# Side chains at a strand edge: a minibinder for a HIT protein

The binder covered a patch of its target made of an exposed β-strand, the helices beside it and neighbouring loops, a largely nonpolar surface with scattered charges. The target was a histidine triad (HIT) protein from Sediminispirochaeta, possibly a single domain of it, and the binder had 80 residues.

Target sequence: MDTKAVDQCIWCDRDEALEKVVREIASFPTGTLYLHRDQTHRGRCIFAYKEHLRKITELSREQYMALMGDIHTSVSAITKALSPDKVNILILGDSSEHMHIHLCPKYRDGKQWGVPFVVDEAKPLLLDDAALHILVDRMKEYI

Starting binder: QEESYEEEYDELYNADGDEYIPLYRYYDAENDRYYYYFELYFGEDGEILDPDDEDYDYYNFMFASDSEEEAKAIAELFAQ

Predicted complex (target, then binder):
Amino acid sequence: MDTKAVDQCIWCDRDEALEKVVREIASFPTGTLYLHRDQTHRGRCIFAYKEHLRKITELSREQYMALMGDIHTSVSAITKALSPDKVNILILGDSSEHMHIHLCPKYRDGKQWGVPFVVDEAKPLLLDDAALHILVDRMKEYI
Amino acid sequence: QEESYEEEYDELYNADGDEYIPLYRYYDAENDRYYYYFELYFGEDGEILDPDDEDYDYYNFMFASDSEEEAKAIAELFAQ
């Protein structure tokens, strides 16, 4: 078994590399909700599955239902905190060994309205630690 | 030079055959990528609503994946 692949996963390791990208908001039975440092879409989060699995189709139906319940709770919290016009719930499997789900609030007058969220932002709006902390606290109020 | 486009490519029906979820695909020409998605509308109590029924507030969630298989699997949870 190749154990080295697991040892190099920021979602599993939860060390300084992860903190450069996201900040933890809350733990759920199926995974962890993080605020993304790139806030080009205000409220953008990532939900990382608790286990190192590549694809959502590897889950049993029971695991699916549990995950979707935690996703629904997470998106509802984002919606209550920030009142977006739509939330994109995006799973991308082609670039990561550890399943994580992008939760991207969309605003009718904002970027990429009407189409799925595209992750590759050329000029991201990166928040500093103080701004991240404030937004994390707002999100926590609704979980 | 190709342009981005979106289209409905399939429909998932519930067991009774009287409700369905349209399935869409978006081609992002700039990155030469496809995204597969569908949209649902939820009330505050978590019930799925018909967006043409304007009687109450709802939240619009778009579920998307770069895998058609994954998008369909997620949609099937809600079509049952």

All structures and outcomes here were computed, and none was measured in an experiment.

At the start, the binder's fourth strand paired through backbone hydrogen bonds with target Val87, Ile89 and Ile91. The face of its sheet met the target loop carrying Val115 and Pro116, and its helix lay against target Ile56, Thr57, Tyr64 and Met68. Each trial made one or two swaps in the incumbent, the best design so far, and swaps were carried forward only when they ranked better. Swaps always name binder residues.

## 1. Tyr26Val and Glu70Phe

This pair ranked far worse than the starting design. Tyr26, on the binder's second strand, had rested against target Val115 and Pro116, and Glu70, on its helix, against target Ile56. The model could not place the variant reliably, so no new contacts could be read. Valine may have been too short or phenylalanine too bulky.

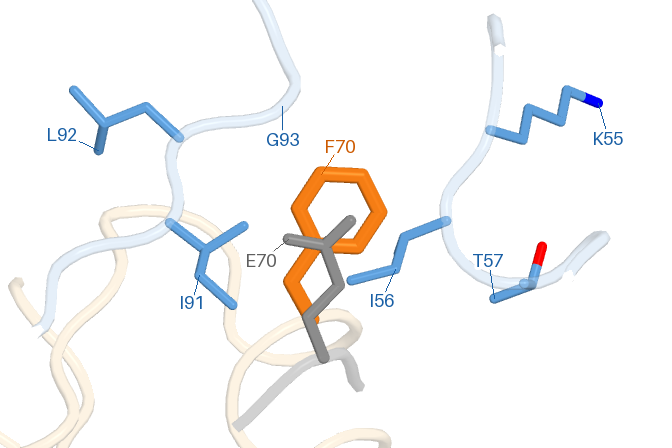
Glu70Phe near target Ile56, Thr57 and Ile91, with the old side chain gray, the new one orange and target residues blue. The close-ups each come from a single predicted structure, whose polar contacts are dashed; the text follows the consensus of the predictions, so the two can differ.

## 2. Phe63Val and Asp66Tyr

Predicted binding was reduced. On the pairing strand, Val63 still touched target Ile89, as the larger ring had. In the following loop, Asp66 had hydrogen-bonded to the backbone of target Ile91 and Gly93, despite the like charge of nearby target Asp94. Tyr66 lay against target Leu92 and Asp94 without either bond. Those losses, or the smaller side chain at 63, may have outweighed a new hydrogen bond from binder Gln80 to target Arg61.

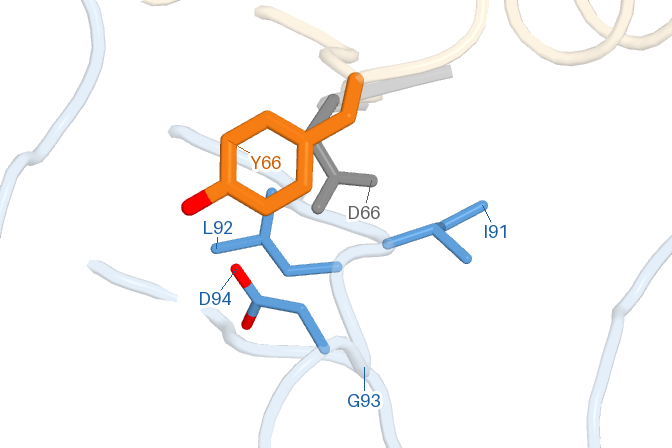
Asp66Tyr beside target Ile91, Leu92, Gly93 and Asp94.

## 3. Glu39Asp

This swap gave a predicted gain and entered the incumbent. Both acids, projecting from the binder's third strand, formed a salt bridge with target Lys86, so the contacts alone did not explain the difference. Aspartate is one methylene shorter and may have held the charge in place with less flexibility to lose.

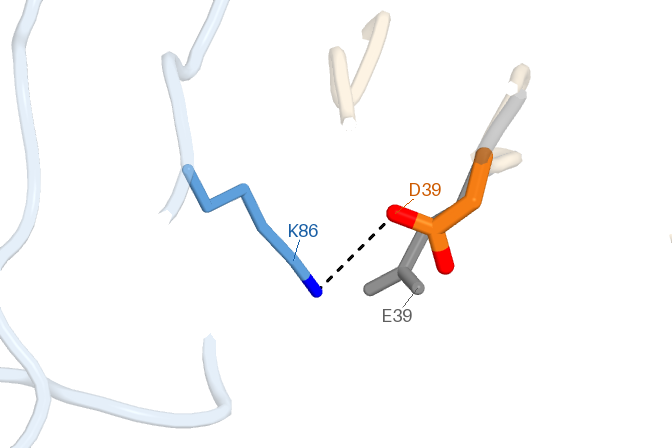
Glu39Asp with target Lys86.

## 4. Glu6Val and Gln80Asn

Predicted binding was essentially unchanged. Glu6, on the first strand, had grazed target Gly114 and Val115, and Val6 grazed only the latter. At the binder's C-terminus, Gln80 had brushed target Arg61, while Asn80 made no lasting contact. Such marginal contacts probably contributed little.

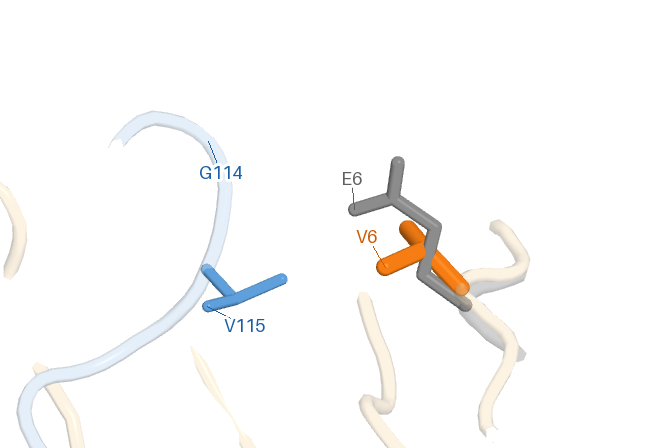
Glu6Val near target Gly114 and Val115.

## 5. Met62Gln

The variant was predicted to bind more weakly. From the pairing strand, Met62 had nestled among target Lys86, Asn88, Val115 and Pro116. Gln62 kept the backbone pairing and hydrogen-bonded to Asn88, but lost the contacts with Lys86 and Val115. Binder Asp39 lost its salt bridge, and binder Tyr35 traded target Pro116 and Val118 for Phe117. A polar amide apparently filled this site less well than a flexible, nonpolar thioether.

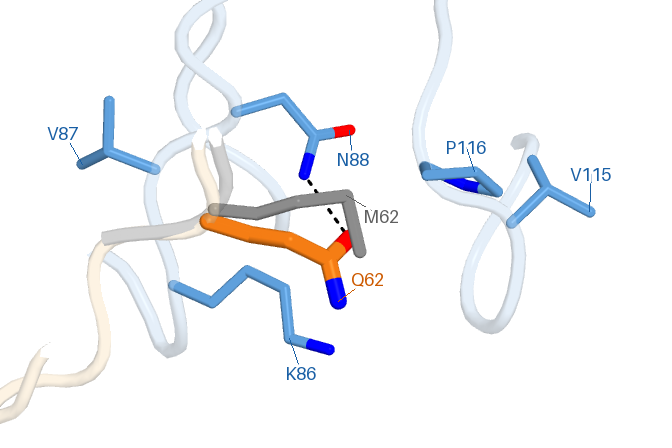
Met62Gln among target Lys86, Asn88, Val115 and Pro116.

## 6. Arg33Phe and Phe78Tyr

Together these swaps ranked worse. Arg33, on the third strand, had formed a salt bridge with target Asp94, whereas Phe33 found no stable partner. On the helix, Phe78 had sat against target Met68, but Tyr78 only skimmed it and target Tyr64. Either the missing charge pair or the looser ring contact could have been responsible.

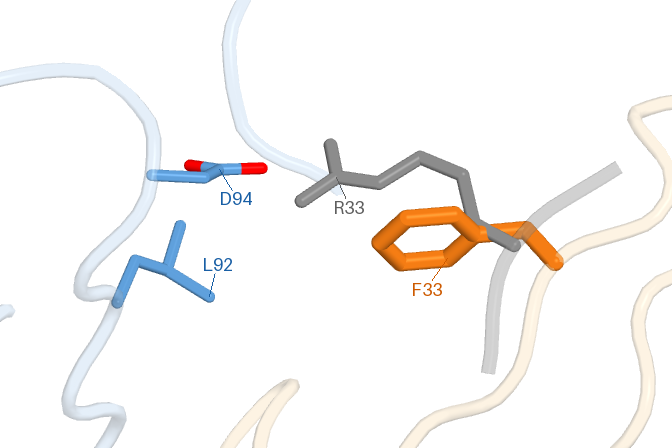
Arg33Phe near target Leu92 and Asp94.

## 7. Ala64Arg and Asp66Tyr

A large predicted loss followed, and the binder's position became uncertain. Ala64 had paired with the backbone of target Ile89 and Ile91, its methyl group tucked against target Leu90 and Pro116. A long, charged arginine plausibly could not fit there, although Asp66Tyr also removed a hydrogen-bonding side chain and may have shared the blame.

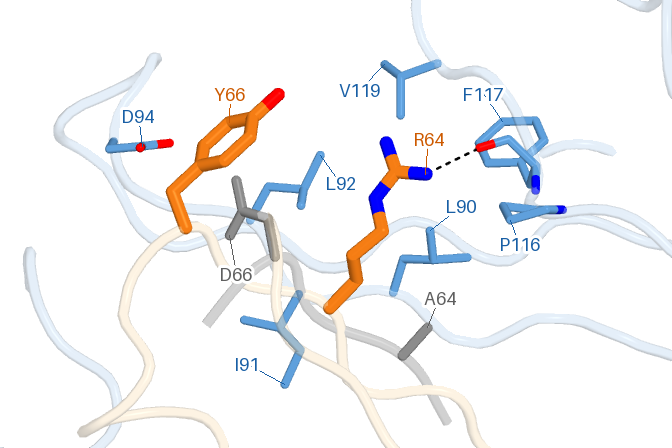
Ala64Arg and Asp66Tyr near target Leu90, Ile91, Leu92, Asp94 and Pro116.

## 8. Gly46Tyr and Met62Tyr

By the model, this variant was far less likely to bind. Gly46, in a binder loop, had only just reached target His72, while Met62 had occupied the space between the target's strand and its Val115 loop. No dependable arrangement emerged with the tyrosines. A rigid ring may have crowded that space, or replacing glycine may have strained the binder's loop.

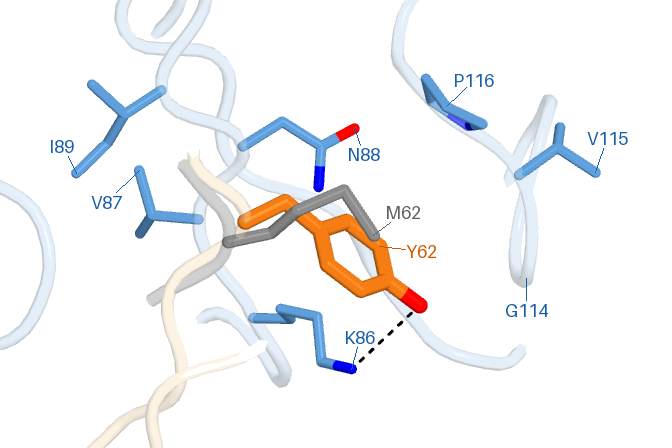
Met62Tyr among target Lys86, Asn88, Val115 and Pro116.

## 9. Tyr59Thr and Asp66Asn

The design ranked worse than the incumbent. Tyr59, on the pairing strand, had leaned on target Thr79, which threonine hardly reached. Asn66 kept the contact with target Leu92 but lost the bonds to the backbone of Ile91 and Gly93. Removing the like charge near target Asp94 had again brought no net benefit, though a second swap clouded the comparison each time.

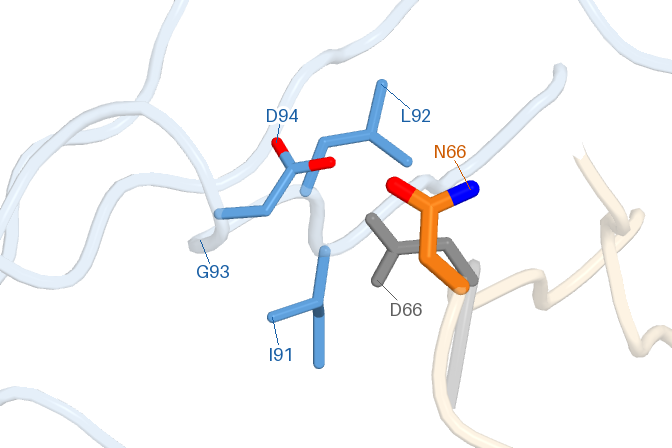
Asp66Asn beside target Ile91, Leu92, Gly93 and Asp94.

## 10. Asp28Trp

Tryptophan here reduced predicted binding. Asp28, on the second strand, had made only glancing contact with target Val118, and Trp28 pressed against it more fully. The contacts left the loss unexplained, but they showed that added nonpolar contact need not improve a design.

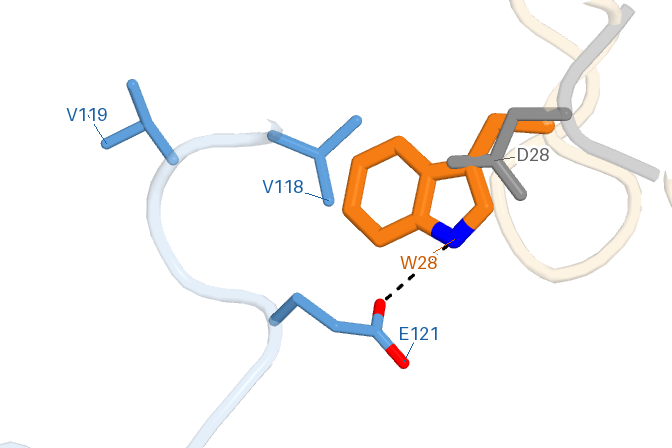
Asp28Trp near target Val118, Val119 and Glu121.

## 11. Ala73Ser and Leu77Phe

This variant was predicted to bind more tightly and became the incumbent. Both positions lay on the binder's helix. Ala73 had brushed target Thr57 and Tyr64, whereas Ser73 hydrogen-bonded to Tyr64. Leu77 had touched target Tyr64 and Met65, and Phe77 extended this to Arg61 and Met68. Binder Glu70 also gained a hydrogen bond to the backbone of target Ile56. A broad ring plausibly suited this aromatic, methionine-rich surface, but neither swap was tested alone.

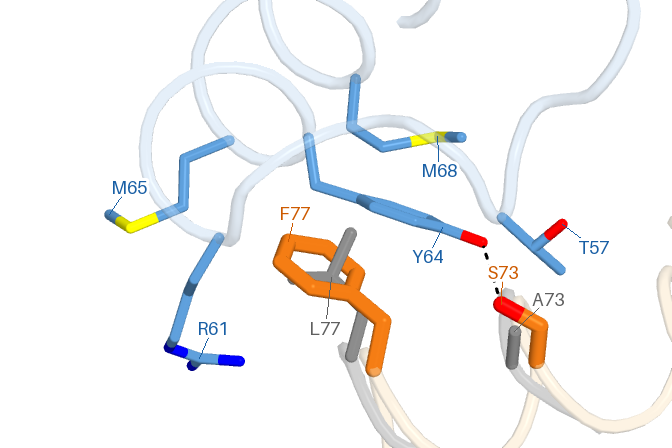
Ala73Ser and Leu77Phe facing target Thr57, Arg61, Tyr64, Met65 and Met68.

## 12. Phe61Glu and Gln80Asn

The ranking stayed about level, so neither swap was kept. Phe61, on the pairing strand, had contacted target Val75, Val87 and Ile89, and Glu61 retained Val75 and Ile89. Asn80 gave up the hydrogen bond that Gln80 now made to target Arg61. An acid among nonpolar residues is usually costly, so this tolerance suggested that the ring at 61 was dispensable.

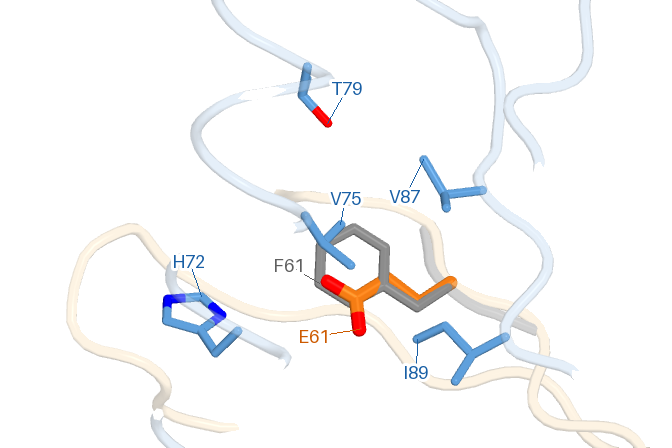
Phe61Glu near target His72, Val75, Val87 and Ile89.

## 13. Met62Gln

In the updated incumbent, this swap produced a predicted loss. Gln62 preserved the strand pairing and hydrogen-bonded to target Asn88, but gave up methionine's contacts with target Lys86, Val115 and Pro116. Binder Ala64 also lost touch with Pro116. As in trial 5, the added hydrogen bond seemed a poor exchange for nonpolar contact.

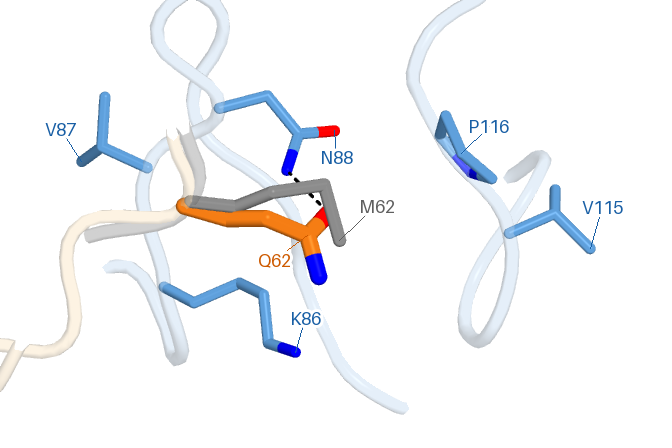
Met62Gln with target Lys86, Asn88, Val115 and Pro116.

## 14. Phe61Val and Glu70Ile

Predicted binding improved, and both swaps joined the incumbent. Val61 kept only target Ile89 of the ring's partners. Ile70 gave up glutamate's hydrogen bond to the backbone of target Ile56, but lay against both Ile56 and Ile91. Binder Tyr35 gained contact with target Leu90, and binder Gly43 and Tyr59 with target His72. Isoleucine may have matched its nonpolar neighbours without the bulk of phenylalanine, and valine favors strands, but their contributions could not be separated.

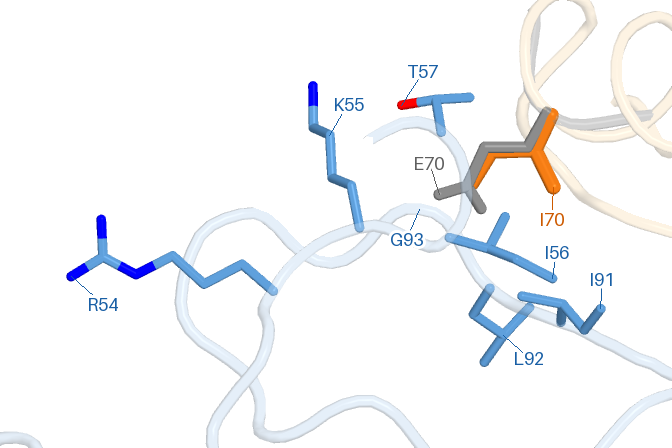
Glu70Ile near target Ile56, Thr57 and Ile91.

## 15. Tyr37Phe and Met62Gln

These swaps ranked far worse. On the third strand, Phe37 touched target Pro116 just as tyrosine had. Gln62 again bonded to target Asn88 while losing Val115 and Pro116. The links from binder Gly43 to target His72, Glu44 to Lys80 and Phe63 to Met68 also disappeared. Glutamine's earlier results made it a likely contributor, though the missing hydroxyl at 37 may have mattered too.

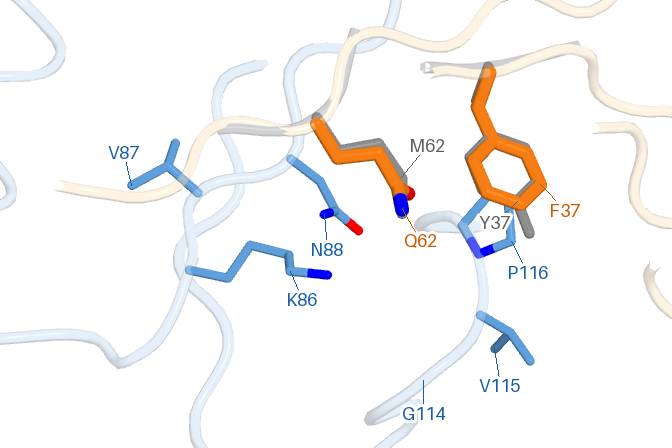
Tyr37Phe and Met62Gln near target Lys86, Asn88, Val115 and Pro116.

## 16. Tyr26Leu

Leucine made the design less likely to bind, by the model. It touched target Val115 and Pro116, as Tyr26 had, so the list of partners offered no explanation. Aromatic rings often stack well on proline, and losing that fit would be consistent with both this result and trial 1.

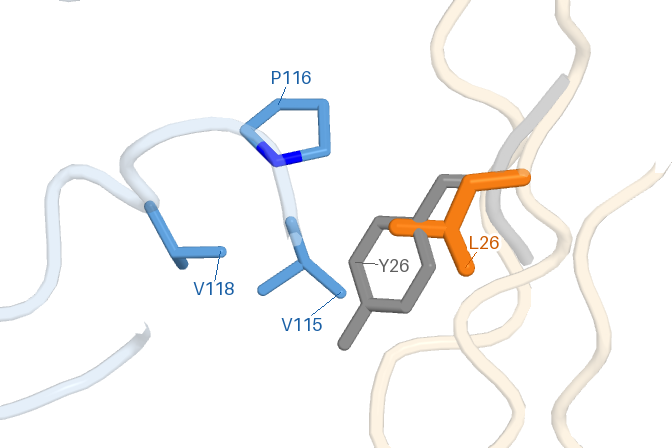
Tyr26Leu against target Val115, Pro116 and Val118.

## 17. Asn60Leu and Met62Gln

Predicted binding fell sharply. On the pairing strand, Leu60 kept asparagine's contact with target Lys86 and its backbone bond to Val87. Gln62 once more exchanged target Val115 and Pro116 for a hydrogen bond to Asn88. Binder Asp39 lost its salt bridge, and binder Phe63 and Ala64 lost target Met68 and Pro116, respectively. The drop exceeded those seen with glutamine alone, but the incumbent had changed, leaving leucine's share uncertain.

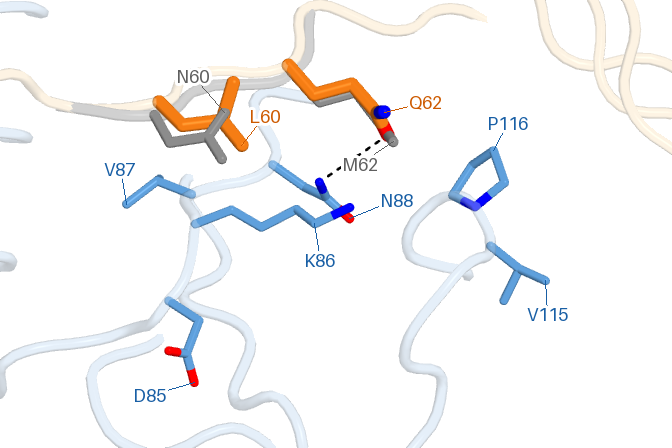
Asn60Leu and Met62Gln near target Lys86, Val87, Asn88, Val115 and Pro116.

## What the target wants from a binder

The best design came from trial 14 and carried Glu39Asp, Phe61Val, Glu70Ile, Ala73Ser and Leu77Phe. It ranked far better than the start and had a confidently predicted interface, although the Ser73 hydrogen bond was no longer among its contacts.

Final binder: QEESYEEEYDELYNADGDEYIPLYRYYDAENDRYYYYFDLYFGEDGEILDPDDEDYDYYNVMFASDSEEIAKSIAEFFAQ

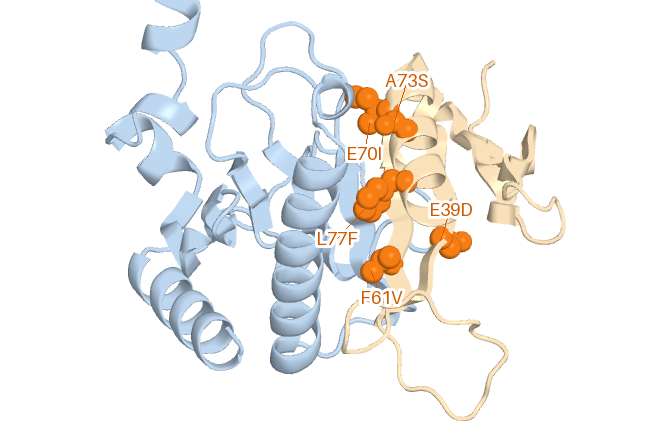
The final complex, with the target pale blue, the binder pale orange and side chains that differ from the start as orange spheres.

The predictions favored a binder strand, residues 60 to 64, paired with target Val87, Ile89 and Ile91. Single swaps gave the clearest side-chain preferences: flexible, nonpolar methionine at binder position 62 and aromatic tyrosine at 26, both against target Val115 and Pro116, and a short acid at 39 opposite target Lys86.

Paired swaps supported the rest less directly. On the binder's helix, they favored isoleucine at 70 against target Ile56 and Ile91, and phenylalanine at 77, accompanied by Ser73, against the target helix bearing Tyr64 and Met68. They also favored keeping a small residue at 64, an aspartate at 66 to bond with the target backbone, and rings at 59, 63 and 78. Position 61 tolerated smaller side chains, and 6 and 80 appeared to matter little.

The model disfavored glutamine at 62, leucine at 26 and tryptophan at 28. Bulky replacements at 62, 64 or 70 also warranted caution, since each appeared in a pair that left the binder without a reliable predicted position.